# Replacements in a minibinder against a Synergistales OB-fold protein

The binder covers a surface formed by the target's N-terminal loop, a stretch of charged and small side chains on its strands, and its hydrophobic C-terminal tail. The target is an OB-fold nucleic acid binding domain-containing protein from Synergistales, possibly represented here by one domain. The binder has 94 residues and meets it with two helices.

Target sequence: MNVLENAVAVAGRLHLVHGETIGENRMGRYFRFSVRQDTPWKDGSTRHDFLLARAYRPEVQNLLRELKEGTSIRVSGEIRSSVGSGEMYILADEVDILV

Starting binder: GLTLAQVEQQYRARVRRHQAWFAEDLREINSFNQRYLRAARRSGGRSPDGKTLEEIRQEWTFQVLQAIARHRYRLRFAEELRAILAARAIAAAQ

Computed backbone of the complex, before any changes:
Amino acid sequence: MNVLENAVAVAGRLHLVHGETIGENRMGRYFRFSVRQDTPWKDGSTRHDFLLARAYRPEVQNLLRELKEGTSIRVSGEIRSSVGSGEMYILADEVDILV
Amino acid sequence: GLTLAQVEQQYRARVRRHQAWFAEDLREINSFNQRYLRAARRSGGRSPDGKTLEEIRQEWTFQVLQAIARHRYRLRFAEELRAILAARAIAAAQ
Repeated sequence: MNVLENAVAVAGRLHLVHGETIGENRMGRYFRFSVRQDTPWKDGSTRHDFLLARAYRPEVQNLLRELKEGTSIRVSGEIRSSVGSGEMYILADEVDILV
Repeated sequence: GLTLAQVEQQYRARVRRHQAWFAEDLREINSFNQRYLRAARRSGGRSPDGKTLEEIRQEWTFQVLQAIARHRYRLRFAEELRAILAARAIAAAQ
């Protein structure tokens, strides 16, 4: 029986999603946010990525509530999909401030 | 920003937290599967959902291997974060 590999770590700027930042489902209450990455391309343009994330751990939610838009952070955990929509998101184990 | 001493202190605390998570994961996995296997033995070698004793043991093994894999990547991520923060601390001291 093979191990199901699923691990991710991303760094970028905290982006607070407009509207509902607090959600709830069968797994509990969660903080909804994203990690913004701006990547310069060879052609001089900039690619903007908004990597959706959720935090269920209370200590991670408490940290996120105190952070401002644009804070440099690193998020680590796993990729999951939303049950209804299939939308993919990072299930955050930890969020760390990168000063 | 953090000093190198603070980076090391943060890293040690993170490793201790991850070790505690791993111990808890294993305790929960073992407790559930011990009860599940016992119930299946009492019911003639099959669980209510039709699993054999061998299937239960195989799933138990898989759950332990998954917990080990999670622990390993969490430790890897902690080491990588330490390296990132240490590099920043060195740069800030110059």

All structures are predicted, and every binding outcome is computed from them, not measured. Each mutant is built on and compared with the parent, the best design so far. Replaced residues always belong to the binder.

## 1. Positions 62 and 76

Glutamate stands in place of both Phe62, which lies against target Met1 and Leu4, and Arg76, which has no stable partner. The predicted binding verdict is unfavorable. Glu62 only grazes target Met1 and Asn2, although binder Leu65 now reaches Met1. A charge probably suits this hydrophobic patch poorly.

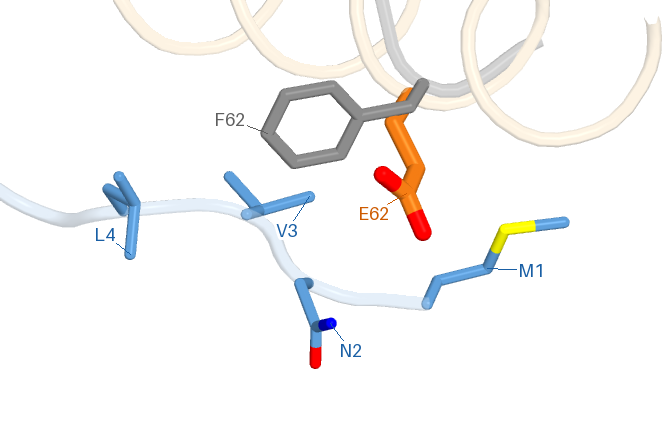
Glutamate in place of Phe62 near target Met1 and Leu4, with the old side chain gray, the new one orange and target residues blue. In every panel, a dashed line is a polar contact in that particular model; the text goes by what most predictions agree on, which may be fewer bonds.

## 2. Positions 58 and 73

This mutant has glutamate in place of Gln58, which touches target Met1, and arginine in place of Tyr73, which rests on target Ala7. It will presumably bind on par with the parent, which is retained. Both contacts persist, and Arg73 adds a hydrogen bond to the target's Asn6 backbone and salt bridges to Glu78 and Asp93. The cost of desolvating these charges may offset the gain.

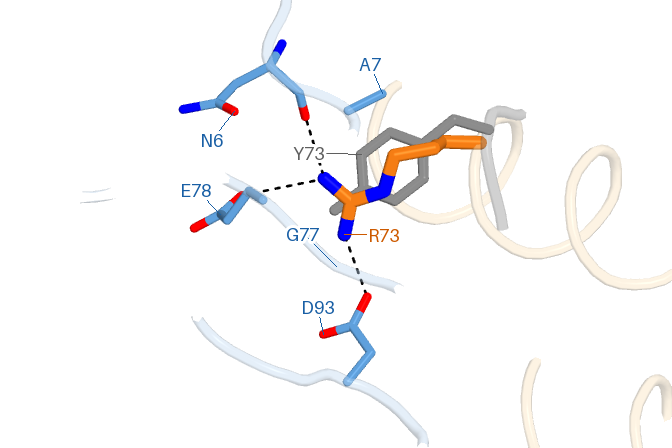
Arginine in place of Tyr73, with target Asn6, Ala7, Glu78 and Asp93.

## 3. Positions 14 and 74

Tyrosine in place of Arg14 accompanies histidine in place of Arg74. The arginines form salt bridges, the first to target Glu94 and Asp96, the second to target Asp93. According to the model, the pair likely diminishes binding greatly. No reliable pose emerges, plausibly because this acidic patch needs positive partners.

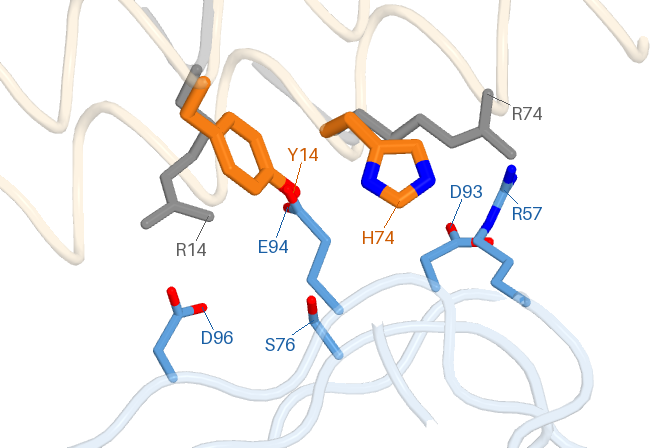
Histidine in place of Arg74 and tyrosine in place of Arg14, overlaid on the parent's pose near target Asp93, Glu94 and Asp96.

## 4. Positions 58 and 74

Arginine goes in place of Gln58, beside target Met1, and lysine in place of Arg74, the partner of target Asp93. Should these be adopted, the target is expected to be held more weakly. Arg58 keeps its contact, but Lys74 scarcely reaches Asp93, and binder His18 and Trp21 lose their packing against target Glu94. Arginine's reach may matter as well as its charge.

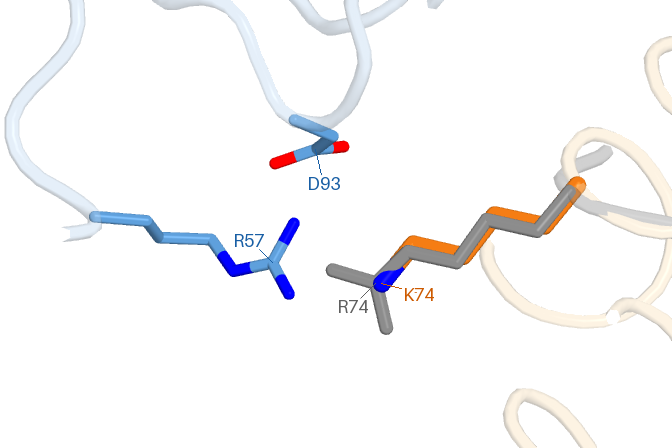
Lysine in place of Arg74, with target Arg57 and Asp93.

## 5. Positions 58, 66 and 74

This mutant carries isoleucine in place of Gln58, tyrosine in place of Gln66 and threonine in place of Arg74. The originals respectively touch target Met1, hydrogen-bond to the Leu4 backbone and pair with Asp93. Following these replacements, predicted binding is far worse. The placement is uncertain, and loss of either polar link could contribute.

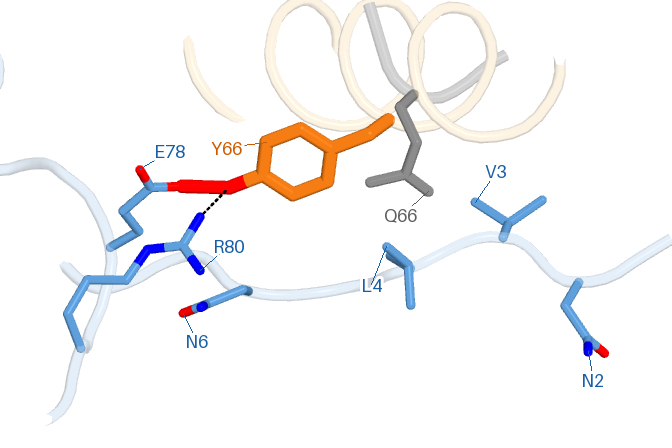
Tyrosine in place of Gln66, near target Val3 and Leu4.

## 6. Positions 77 and 85

Tryptophan is put in place of Phe77, which covers target Ala7, Val8, Ala9 and Ser76, and lysine in place of Leu85, which meets target Leu98. In this mutant, the modelled interaction is greatly weakened. The binder is not placed convincingly. The larger ring may fit badly, or the charge may disrupt leucine packing.

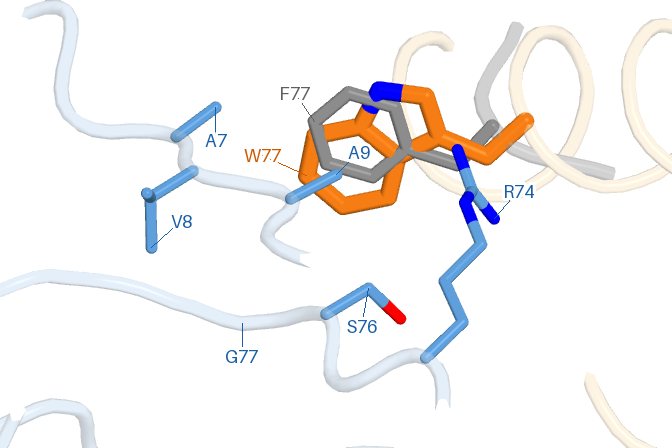
Tryptophan in place of Phe77, near target Ala7, Val8, Ala9 and Ser76.

## 7. Positions 62, 81 and 88

The replacements are valine in place of Phe62, phenylalanine in place of Leu81 and alanine in place of Arg88. The originals lie against target Met1 and Leu4, Arg74 and Asp96, and Leu98, respectively. The predicted verdict is strongly unfavorable. Without a dependable pose, the contacts cannot explain the loss.

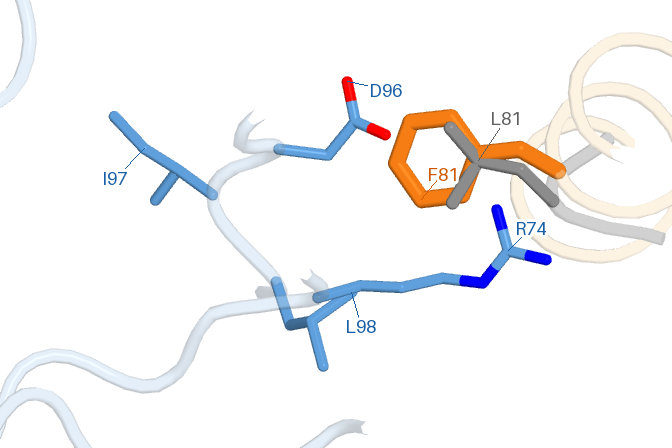
Phenylalanine in place of Leu81, near target Arg74, Asp96 and Leu98.

## 8. Positions 21 and 77

Arginine in place of Trp21, which rests on target Arg57 and Glu94, comes with leucine in place of Phe77, which spans target Ala7 to Ala9 and Ser76. This mutant will presumably bind much more weakly. Arg21 pairs with target Asp93 but sits near the like-charged Arg57, while Leu77 packs only against Ala9. Repulsion and reduced coverage probably outweigh the new salt bridge.

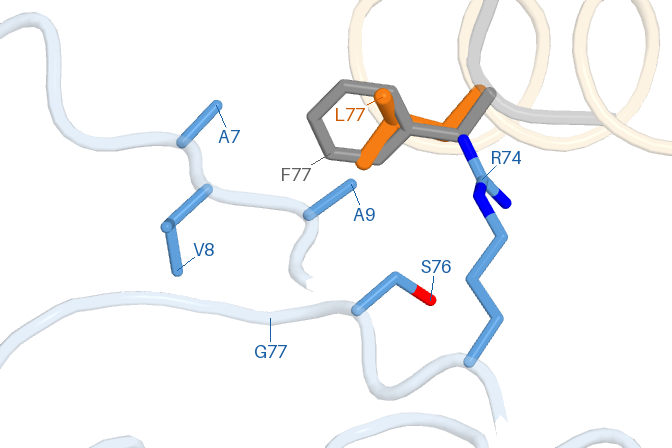
Leucine in place of Phe77, with target Ala7, Val8, Ala9 and Ser76.

## 9. Positions 14, 21 and 88

Here asparagine stands in place of Arg14, aspartate in place of Trp21 and phenylalanine in place of Arg88. The first two originals touch target Glu94, the third target Leu98. The model suggests that these sharply diminish binding. It finds no trustworthy arrangement, perhaps because a positive charge is removed and a negative one added beside the acidic patch.

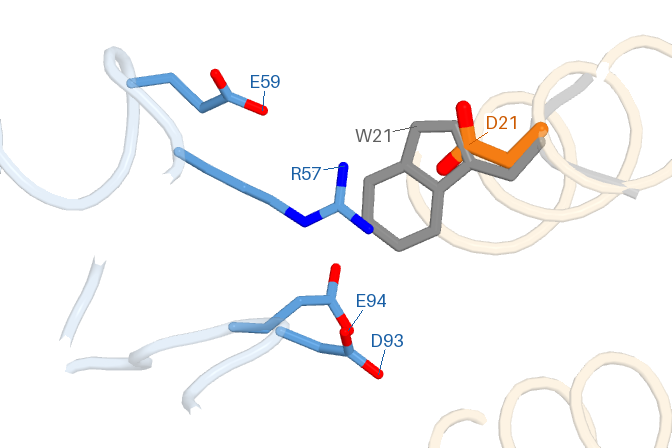
Aspartate in place of Trp21, overlaid on the parent's pose near target Arg57, Asp93 and Glu94.

## 10. Positions 21, 62 and 73

This mutant has arginine in place of Trp21 (on target Arg57 and Glu94), tryptophan in place of Phe62 (on Met1 and Leu4) and aspartate in place of Tyr73 (on Ala7). If they are adopted, the predicted hold is weaker. Trp62 and Asp73 keep those contacts, and Trp62 hydrogen-bonds to the target's Asn2 backbone. However, Arg21 faces target Arg57 without packing, and binder His18 loses its hydrogen bond to Glu94, which may explain the decline.

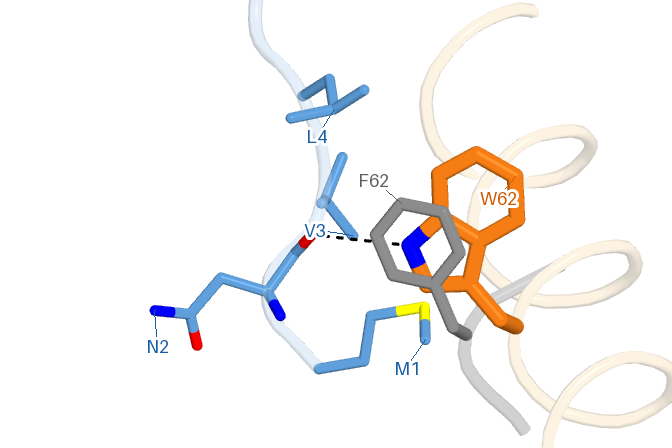
Tryptophan in place of Phe62, with target Met1, Asn2 and Leu4.

## 11. Positions 66 and 85

Alanine goes in place of Gln66, which contacts target Val3 and Leu4, and tryptophan in place of Leu85, next to target Leu98. Afterwards, the target is expected to be bound less well. Trp85 additionally reaches target Ile97, but Ala66 loses Val3 and the hydrogen bond to the Leu4 backbone, and binder Phe62 leaves Met1. The N-terminal loop seems less well anchored.

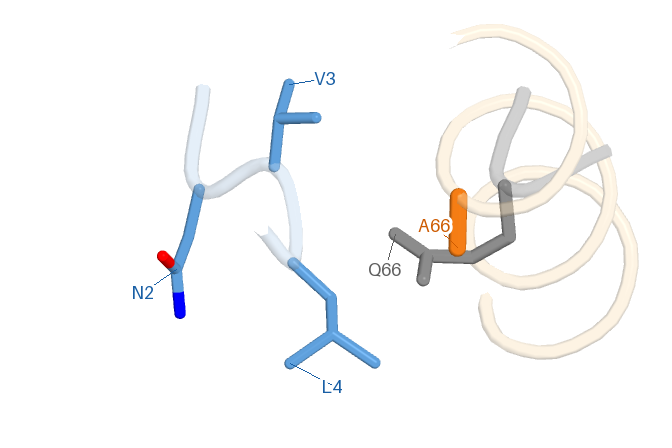
Alanine in place of Gln66, with target Val3 and Leu4.

## 12. Positions 14 and 62

Lysine in place of Arg14, which bridges target Glu94 and Asp96, accompanies valine in place of Phe62, on target Met1 and Leu4. The modelled interaction is strengthened, and this mutant becomes the parent. Lys14 keeps the salt bridges and Val62 keeps Met1. Binder Leu65 gains target Val3, while Gln66 stops packing against Leu4. The loop may settle better beside a smaller side chain, though neither replacement is isolated.

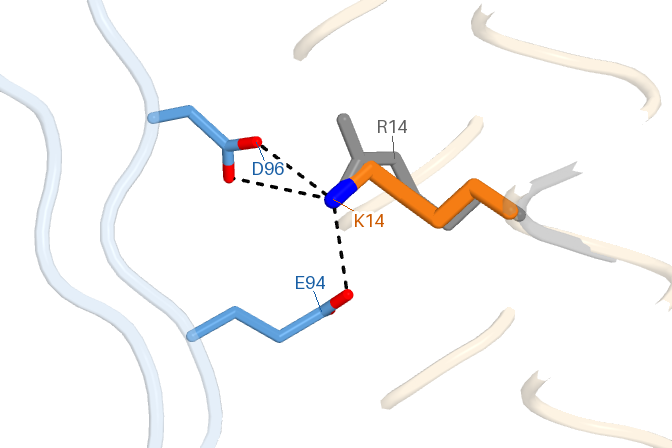
Lysine in place of Arg14, with target Glu94 and Asp96.

## 13. Positions 77, 80 and 88

The replacements are tyrosine in place of Phe77 (over target Ala7 to Ala9), glutamine in place of Glu80 (paired with target Arg74) and glycine in place of Arg88 (hydrogen-bonded to the target's Leu98 backbone). The computed verdict is strongly unfavorable. Tyr77 hydrogen-bonds to target Asp96 but leaves Ala7 and Val8, Gln80 reduces a salt bridge to a hydrogen bond, and Gly88 loses contact. Each could contribute, and glycine may also destabilize the helix.

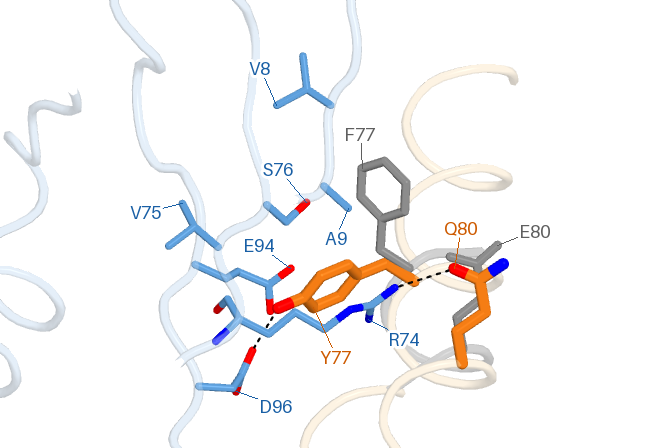
Tyrosine in place of Phe77 and glutamine in place of Glu80, with target Ala9, Arg74 and Asp96.

## 14. Positions 18 and 81

Aspartate stands in place of His18, which hydrogen-bonds to target Glu94, and methionine in place of Leu81, which lies against target Arg74 and Asp96. Binding will presumably be far weaker than the parent's. No credible pose is obtained, and repulsion between Asp18 and Glu94 is one possible cause.

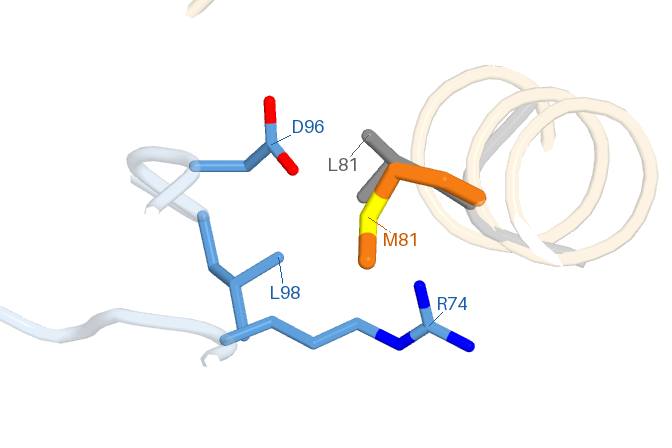
Methionine in place of Leu81, overlaid on the parent's pose near target Arg74 and Asp96.

## 15. Positions 69 and 88

This mutant has leucine in place of Ala69, which grazes target Val3, and lysine in place of Arg88, which holds target Leu98. By the model's account, the pair likely enhances binding, and both are carried forward. Leu69 packs against target Glu5, whereas Lys88 only brushes Leu98 and Val99. The added packing may outweigh the lost hydrogen bond.

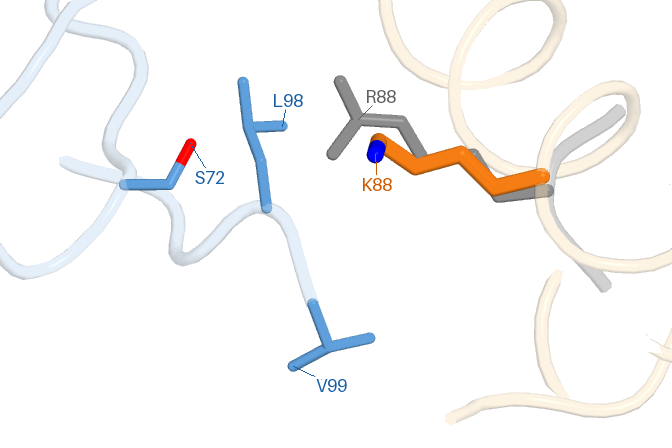
Lysine in place of Arg88, with target Leu98 and Val99.

## 16. Positions 31, 73 and 88

Alanine goes in place of Ser31, histidine in place of Tyr73 and methionine in place of Lys88. Ser31 has no stable partner, Tyr73 touches target Ala7 and hydrogen-bonds to Glu5, and Lys88 skims the tail. With these adopted, the target is predicted to be held more tightly, so all are kept. His73 preserves tyrosine's contacts and Met88 packs against target Leu98 and Val99, although binder Leu65 leaves Val3. Methionine plausibly suits the hydrophobic tail, and Ala31 may stabilize its helix.

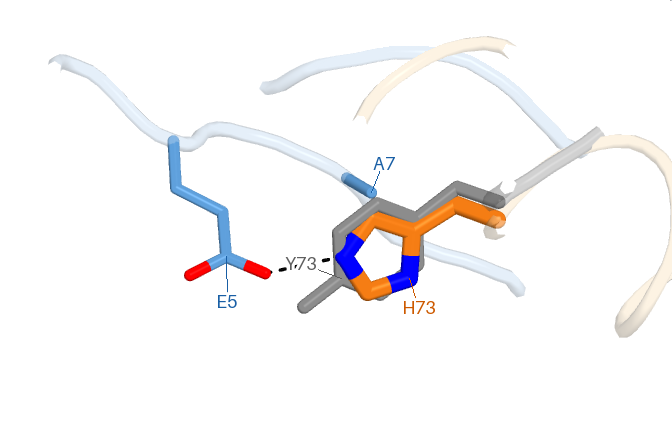
Histidine in place of Tyr73, with target Glu5 and Ala7.

## The final design and what the target favors

Mutant 16 is the best design, with a confidently modelled interface and far better predicted binding than the start. It carries Lys14, Ala31, Val62, Leu69, His73 and Met88.

Final binder: GLTLAQVEQQYRAKVRRHQAWFAEDLREINAFNQRYLRAARRSGGRSPDGKTLEEIRQEWTVQVLQAILRHRHRLRFAEELRAILAAMAIAAAQ

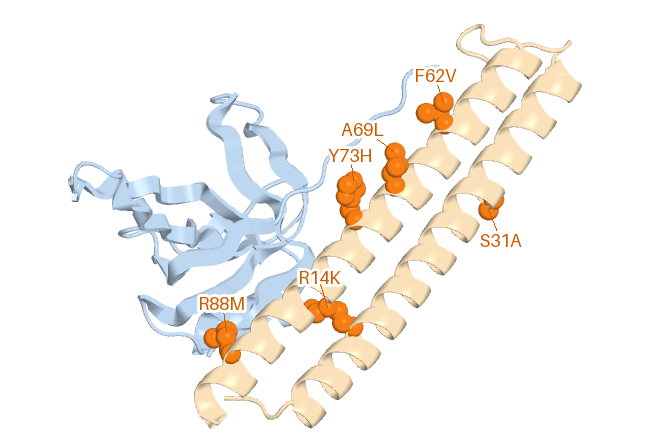
The final complex, with the target pale blue, the binder pale orange and side chains that differ from the start as orange spheres.

Because replacements were always combined, individual preferences remain inferences. Facing target Asp93, Glu94 and Asp96, the predictions favor positive charges at binder positions 14 and 17, arginine at 74, and His18 and Trp21 alongside. They favor binder Phe77 over the small residues around target Ala9, with Glu80 and Leu81 against target Arg74. The N-terminal loop suits binder Val62, Leu69 and hydrogen-bonding side chains at 66 and 73, while the tail suits hydrophobic Leu85 and Met88.

The predictions disfavor acidic residues facing target Glu94, arginine at binder position 21 beside target Arg57, and charge at 62 or 85. They also disfavor trading binder Phe77 or Arg74 even for similar residues.